# Designing a minibinder for an Asgard short-chain dehydrogenase

An isoleucine on a target strand anchored the site, offering its backbone for pairing and its side chain for packing between two flanking helices. The target was a short-chain dehydrogenase from the Asgard group.

Target sequence: MSETIERYGQLDILVNNAGVVVPGKVDNTSPEDWDRTMAVNVRGVYLLSKFAIPHLRKTEGTIINVASAVALMGAKDRAAYTASKGALISLTRAIAIDYMDDRIRVNCICPGTTDTPSLKDRLSKFPDSEAARREFIERQPLRRFGRPEEIAERILYLATAEFCTGTCLSVDGGMAI

Starting 67-residue minibinder: MSKKFKKLLERKQVREKFLKAVTKMLKSIAKSSKDVTEESAEKFFEKSLKEAELLTEGEIKIILNNF

Computed backbone of the complex, before any changes:
Amino acid sequence: MSETIERYGQLDILVNNAGVVVPGKVDNTSPEDWDRTMAVNVRGVYLLSKFAIPHLRKTEGTIINVASAVALMGAKDRAAYTASKGALISLTRAIAIDYMDDRIRVNCICPGTTDTPSLKDRLSKFPDSEAARREFIERQPLRRFGRPEEIAERILYLATAEFCTGTCLSVDGGMAI
Amino acid sequence: MSKKFKKLLERKQVREKFLKAVTKMLKSIAKSSKDVTEESAEKFFEKSLKEAELLTEGEIKIILNNF
Repeated sequence: MSETIERYGQLDILVNNAGVVVPGKVDNTSPEDWDRTMAVNVRGVYLLSKFAIPHLRKTEGTIINVASAVALMGAKDRAAYTASKGALISLTRAIAIDYMDDRIRVNCICPGTTDTPSLKDRLSKFPDSEAARREFIERQPLRRFGRPEEIAERILYLATAEFCTGTCLSVDGGMAI
Repeated sequence: MSKKFKKLLERKQVREKFLKAVTKMLKSIAKSSKDVTEESAEKFFEKSLKEAELLTEGEIKIILNNF
């Protein structure tokens, strides 16, 4: 009886953090930009989750999807992005239900505006970046941007929270109330 | 998730490695792939699975997907 060679056969955690932002309203977002947003933000997550499932089954592992507060509230000039992040909330629930018997937990996190190089780049494109910064801060009732470290700590929480599956955790300073 | 995995994440050094890696991912801007296909995603997944073993020295296997 020969020993079976396993492909590196287990995975404990998958964190999906795809996020391209193509600005636009529905009437000025090209179909190509729409398709690219959905491909990166949604199809990429679906495909990685598809390949991860057999390995997560071996460990009763978990998936955390990084959605966004805007999926819960909307944001101007973000039609494709908002749709894509809303899709992740629904996909989270679908995968959680389908693999419940495998004890694979699947959750999402919905960050608000977080202080990152990407945010600095976005703010620099406004004519008055300090005014834009104040406006972005004011959208969050706690009157500050989140820190990447704070988001990471809630991802770790979801990874270990045995009674959480199918849920969406807001970490957004009150943005999506 | 097993009790063994939860106990491993309670170790301060393992927890700090996890948080550092996730924080780094959250700070990076992924250059979007033009071709998000089953083939490209499979190649990315298999490479990431190898790297997951290296991240935690085989104790906890994590993929941080910026694909």

All structures and outcomes here were computed, and none was confirmed by experiment. The binder's strand paired with target Asp12 through Asn17, including that isoleucine, Ile13. Its second helix covered target Pro148 to Leu156, and its third lay along target Leu47 to His55. Each candidate was compared with the working design, the best so far.

## The amino terminus and the paired strand

The first candidate had glutamine in place of Met1, glutamate in place of Phe45 and isoleucine in place of Lys50. Predicted affinity fell. Positions 1 and 50 lost their steady contacts, and Glu45 gave up the phenylalanine's hold on target Leu48, Phe51, Ala52 and His55. That largely nonpolar patch probably suited a ring better than a charge.

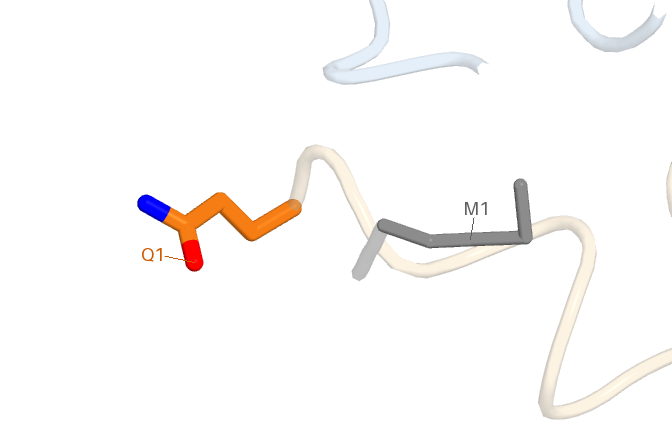
Glutamine in place of Met1, with the old binder overlaid on the new pose and no target residue near enough to draw; close-ups show old side chains gray, new ones orange and target residues blue. The close-ups each come from a single predicted structure, whose polar contacts are dashed; the text goes by what most predictions agree on, which may be fewer bonds.

Glutamate in place of Ile29, isoleucine in place of Val36 and arginine in place of Lys61 left predicted affinity about level. Ile36 kept the valine's contacts, and position 29 had hardly engaged. Arg61 reached target Arg7 without evident net benefit, so the starting design stayed.

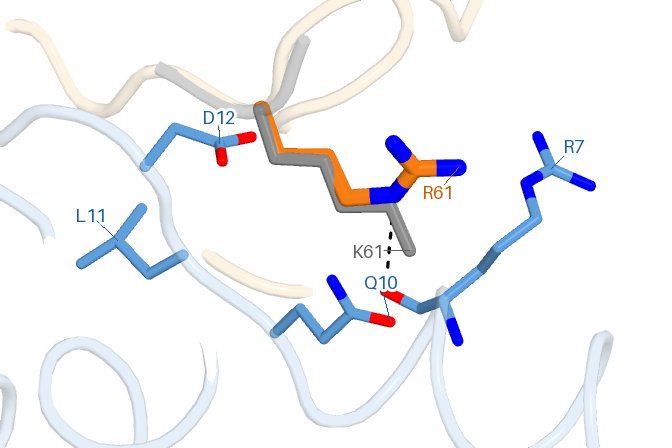
Arginine in place of Lys61, beside target Arg7, Gln10 and Asp12.

Tyrosine in place of Phe5, valine in place of Ile60 and arginine in place of Lys61 were predicted to improve binding. The ring at position 5 moved from target Asp12 and Ile13 to Thr160 and Glu162, while Val60 picked up target Ile13. Arg61 hydrogen-bonded to target Gln10. All three were carried forward, their contributions unresolved.

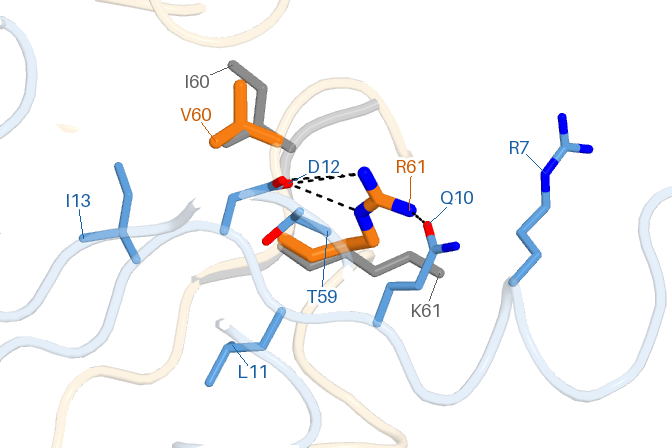
Arginine in place of Lys61 and valine in place of Ile60, near target Gln10, Asp12 and Ile13.

## The flanking helices and the strand's far end

With glutamate in place of Leu26, arginine in place of Lys27 and phenylalanine in place of Leu49, predicted affinity fell sharply. Glu26 hydrogen-bonded to target Asn17 but lost target Ala152. Arg27 preserved the salt bridge to target Glu149, and Phe49 added contacts. A carboxylate against nonpolar target Pro148 and Ile151 was a plausible cost.

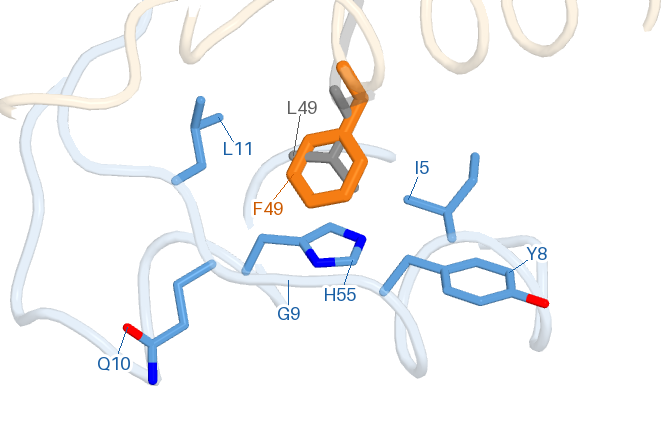
Phenylalanine in place of Leu49, beside target Gly9, Gln10, Leu11 and His55.

Valine in place of Phe45, asparagine in place of Leu49 and valine in place of Asn65 made a much poorer predicted binder. Val45 fell short of target Ala52, and neither it nor Asn49 reached target His55, suggesting an underfilled patch. Val65 kept the strand pairing but could not make the side-chain hydrogen bond to target Asn16.

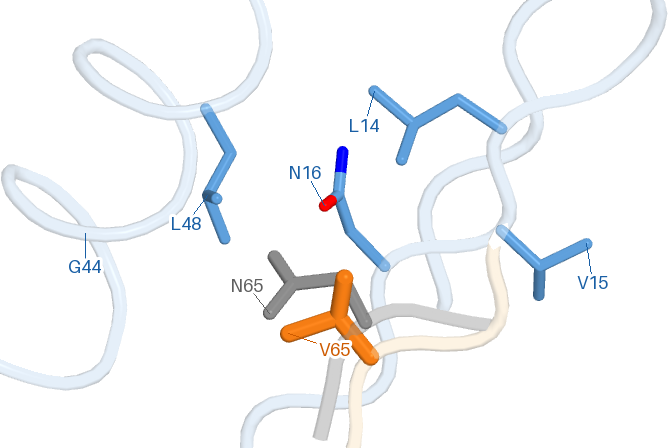
Valine in place of Asn65, near target Asn16 and Leu48.

Tyrosine in place of Phe18, glutamate in place of Ala30 and lysine in place of Glu42 were expected to reduce affinity. Tyr18 retained target Leu156 but lost Ile13 and Ile155, perhaps because its hydroxyl fitted poorly among those hydrocarbon side chains. Glu30 met target Val20, and Lys42 still rested on target Phe51.

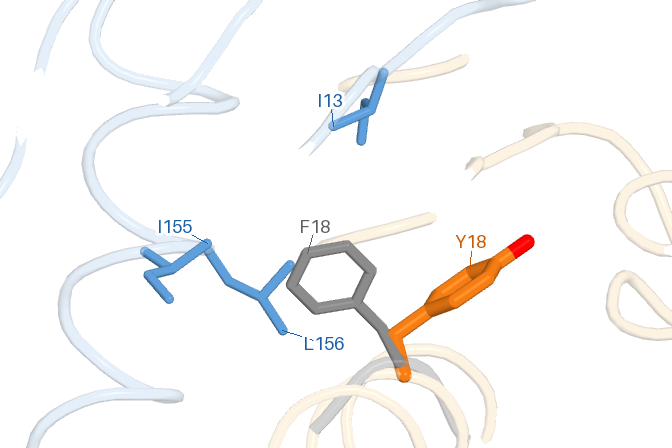
Tyrosine in place of Phe18, with target Ile13, Ile155 and Leu156.

The next candidate carried valine in place of Ala41, lysine in place of Leu49 and serine in place of Asn65. Predicted binding was essentially unchanged, and it was set aside. Val41 added target Leu48 and Phe51, while Lys49 traded target Leu11 for Tyr8. Ser65 lost the hydrogen bond to target Asn16, suggesting that this bond was dispensable or its loss offset.

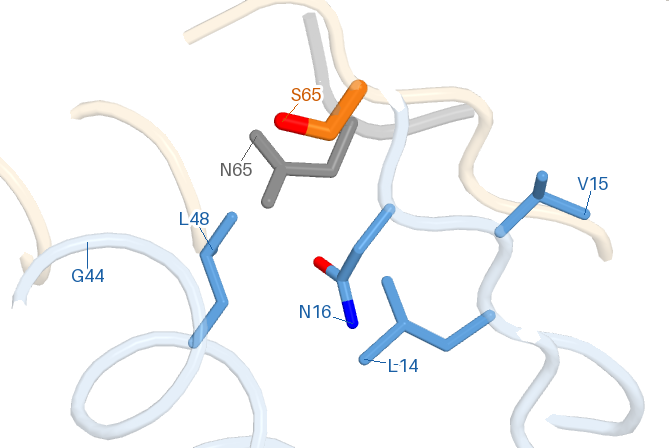
Serine in place of Asn65, near target Val15, Asn16 and Leu48.

Methionine in place of Leu8, serine in place of Val22 and histidine in place of Ala41 made little difference to predicted affinity and were not kept. Met8 left target Leu156 and Thr160, and Ser22 lost target Ile155. His41 may have compensated by reaching target Gly44 and Leu48.

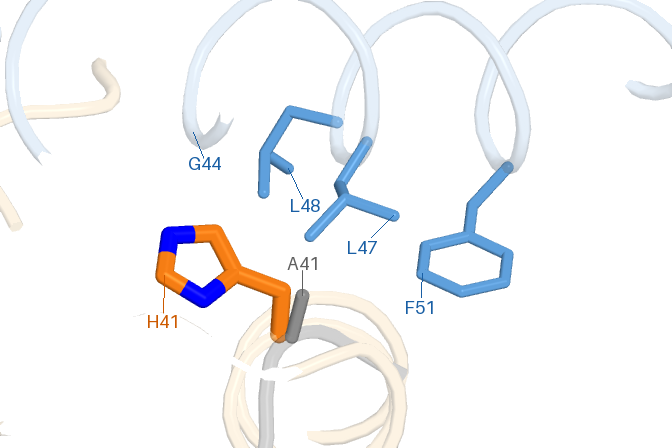
Histidine in place of Ala41, beside target Gly44, Leu47 and Leu48.

Methionine in place of Leu19, leucine in place of Ile63 and isoleucine in place of Asn65 were predicted to impair binding. Met19 kept the same partners, but Leu63 lost target Leu11 and Ile65 lost target Asn16. Backbone pairing survived, so the strand's side-chain fit probably mattered too.

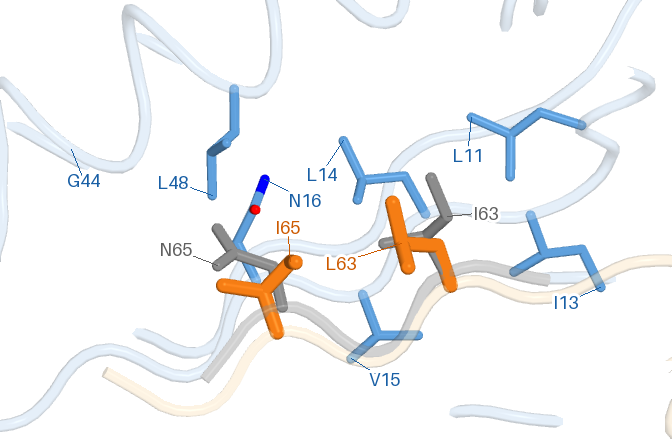
Isoleucine in place of Asn65 and leucine in place of Ile63, along target Leu11 through Asn16.

## The loops and the helical faces

With glycine in place of Lys3, proline in place of Ser33 and methionine in place of Ala41, predicted affinity rose. Gly3 only grazed the target. Pro33 gained a backbone hydrogen bond to target Arg36, possibly by stiffening its loop, and Met41 extended from target Leu47 to Leu48. Valine and histidine had also reached that leucine without net gain, so methionine could not take sole credit. Binder Tyr5 meanwhile settled against target Ile13, Gly61 and Thr62. This became the working design.

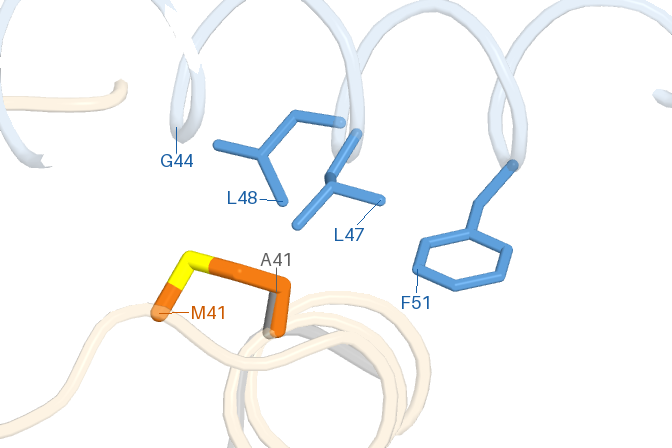
Methionine in place of Ala41, beside target Leu47, Leu48 and Phe51.

Tyrosine in place of Lys6, glutamine in place of Pro33 and threonine in place of Arg61 were expected to reduce affinity greatly. Tyr6 forfeited a salt bridge to target Glu162, Gln33 lost the bond to target Arg36, and the shorter Thr61 no longer reached target Arg7. These polar losses probably added up.

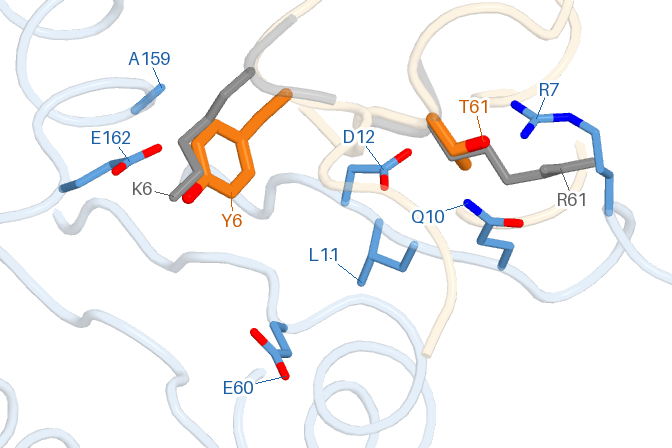
Threonine in place of Arg61 and tyrosine in place of Lys6, with target Arg7, Gln10 and Glu162.

A candidate with tyrosine in place of Val22, phenylalanine in place of Leu26 and leucine in place of Phe67 was a far poorer predicted binder. Tyr22 gained target Ile151, while Phe26 slid from target Ile151 and Ala152 toward Thr116. Two rings may have overcrowded this face. Leu67 exchanged target Ala18 and Leu48 for Gly44.

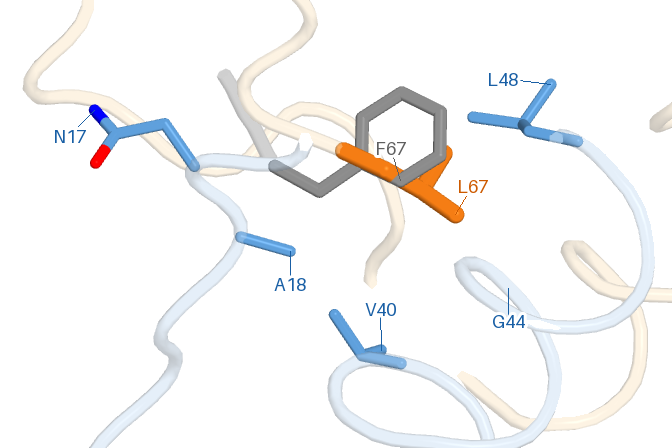
Leucine in place of Phe67, near target Ala18, Gly44 and Leu48.

Lysine in place of each of Ala30, Glu42 and Glu59 left predicted binding much as before. Lys30 found target Gly19, Lys42 stayed on target Phe51, and position 59 remained peripheral. None had held a salt bridge to the target, which may explain the tolerance. The working design stood.

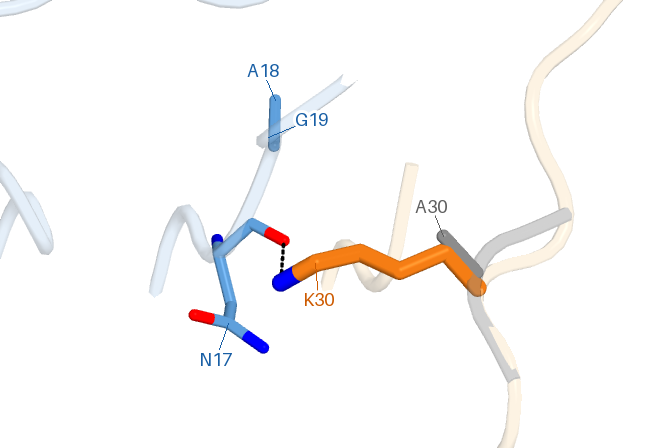
Lysine in place of Ala30, beside target Asn17, Ala18 and Gly19.

Glutamine in place of Glu42, isoleucine in place of Leu49 and leucine in place of Glu53 lowered predicted affinity. Gln42 kept target Phe51, and Leu53 found no stable partner. Ile49 swapped target Leu11 for Gly9, but lysine had lost that leucine without net harm, so these contacts did not clearly explain the result.

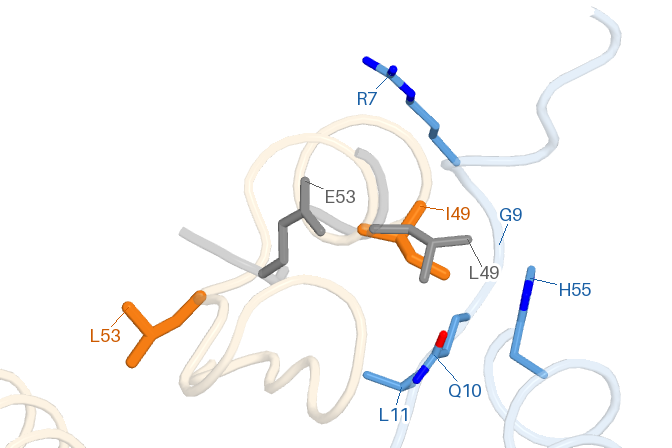
Isoleucine in place of Leu49 and leucine in place of Glu53, near target Gly9, Leu11 and His55.

## The first helix and the surrounding contacts

Phenylalanine in place of Tyr5, arginine in place of Lys27 and asparagine in place of Val36 were predicted to impair binding severely. In the working design, Tyr5 hydrogen-bonded to target Arg105 and the backbone of target Ala159; without the hydroxyl, both bonds disappeared. Polar Asn36 lost the valine's packing against target Val40 and Arg43, while Arg27 kept the salt bridge.

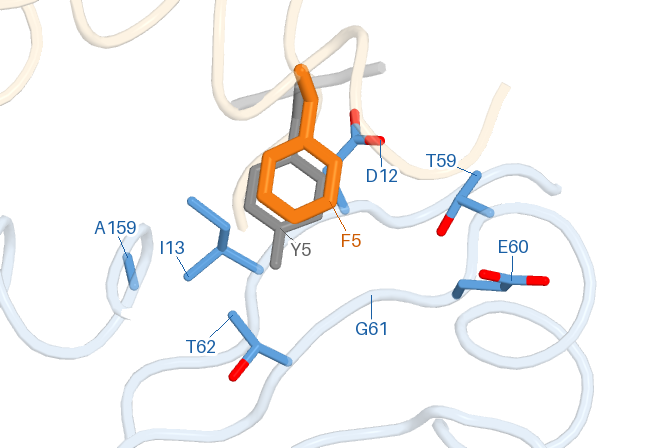
Phenylalanine in place of Tyr5, among target Asp12, Ile13, Gly61 and Ala159.

With alanine in place of Gly3, phenylalanine in place of Tyr5 and valine in place of Ile63, predicted affinity fell. Ala3 made no lasting contact, and Val63 kept the isoleucine's partners. Phe5 retained only target Ile13, again implicating the hydroxyl without isolating it.

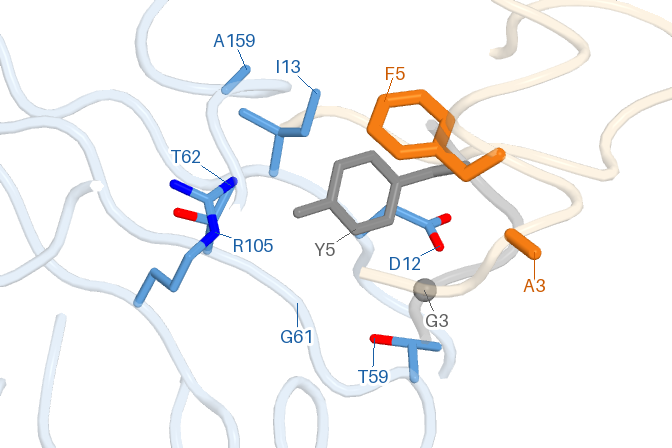
Phenylalanine in place of Tyr5 and alanine in place of Gly3, near target Ile13, Arg105 and Ala159.

Aspartate in place of Leu19, lysine in place of Glu38 and isoleucine in place of Glu42 gave a much poorer predicted binder. It could not be placed reliably, so its contacts were unknown. Leu19 had covered target Ala152, Glu153 and Leu156, and Glu38 had paired with target Lys50. In that arrangement, both replacements would probably have faced like charges.

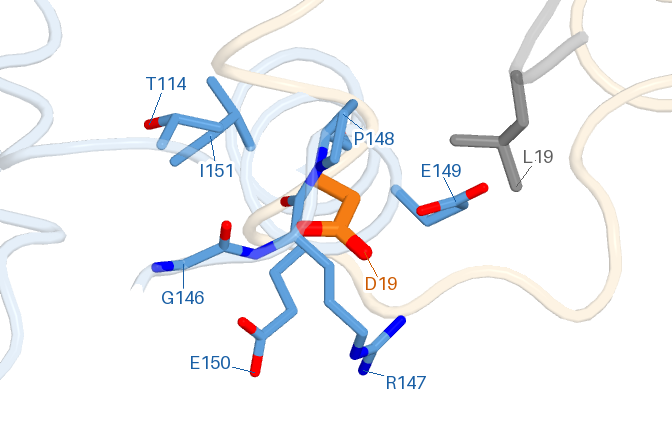
Aspartate in place of Leu19, overlaid on the earlier design's pose, with target Pro148, Glu149 and Ile151.

## What the target favored

The best design was the candidate that introduced Gly3, Pro33 and Met41 while retaining Tyr5, Val60 and Arg61. It was a far better predicted binder than the start, with a confidently modelled interface.

Final sequence: MSGKYKKLLERKQVREKFLKAVTKMLKSIAKSPKDVTEESMEKFFEKSLKEAELLTEGEVRIILNNF

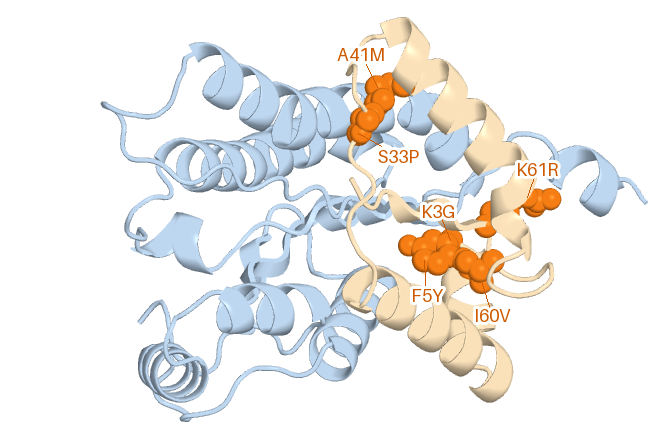
The final complex, with the target pale blue, the binder pale orange and side chains differing from the start as orange spheres.

Because changes came in groups, the preferences at single positions remained inferences. The predictions favored a binder strand paired with target Asp12 through Asn17, carrying a long basic residue at 61, isoleucine at 63 and a small polar residue at 65. On one flank, they favored nonpolar Phe18, Leu19 and Leu26 against the target helix around Ala152. On the other, they favored Met41 and aromatic Phe45 over target Leu47 to His55, with an aliphatic residue at 36.

Around that core, the favored polar links ran from binder Tyr5 to target Arg105 and Ala159, and from the Pro33 backbone to target Arg36. Binder Lys6, Lys27 and Glu38 complemented target Glu162, Glu149 and Lys50, respectively. The predictions disfavored candidates with acids at binder positions 19, 26 or 45, rings at both 22 and 26, branched nonpolar residues at 65, or a hydroxyl added at 18 or removed at 5.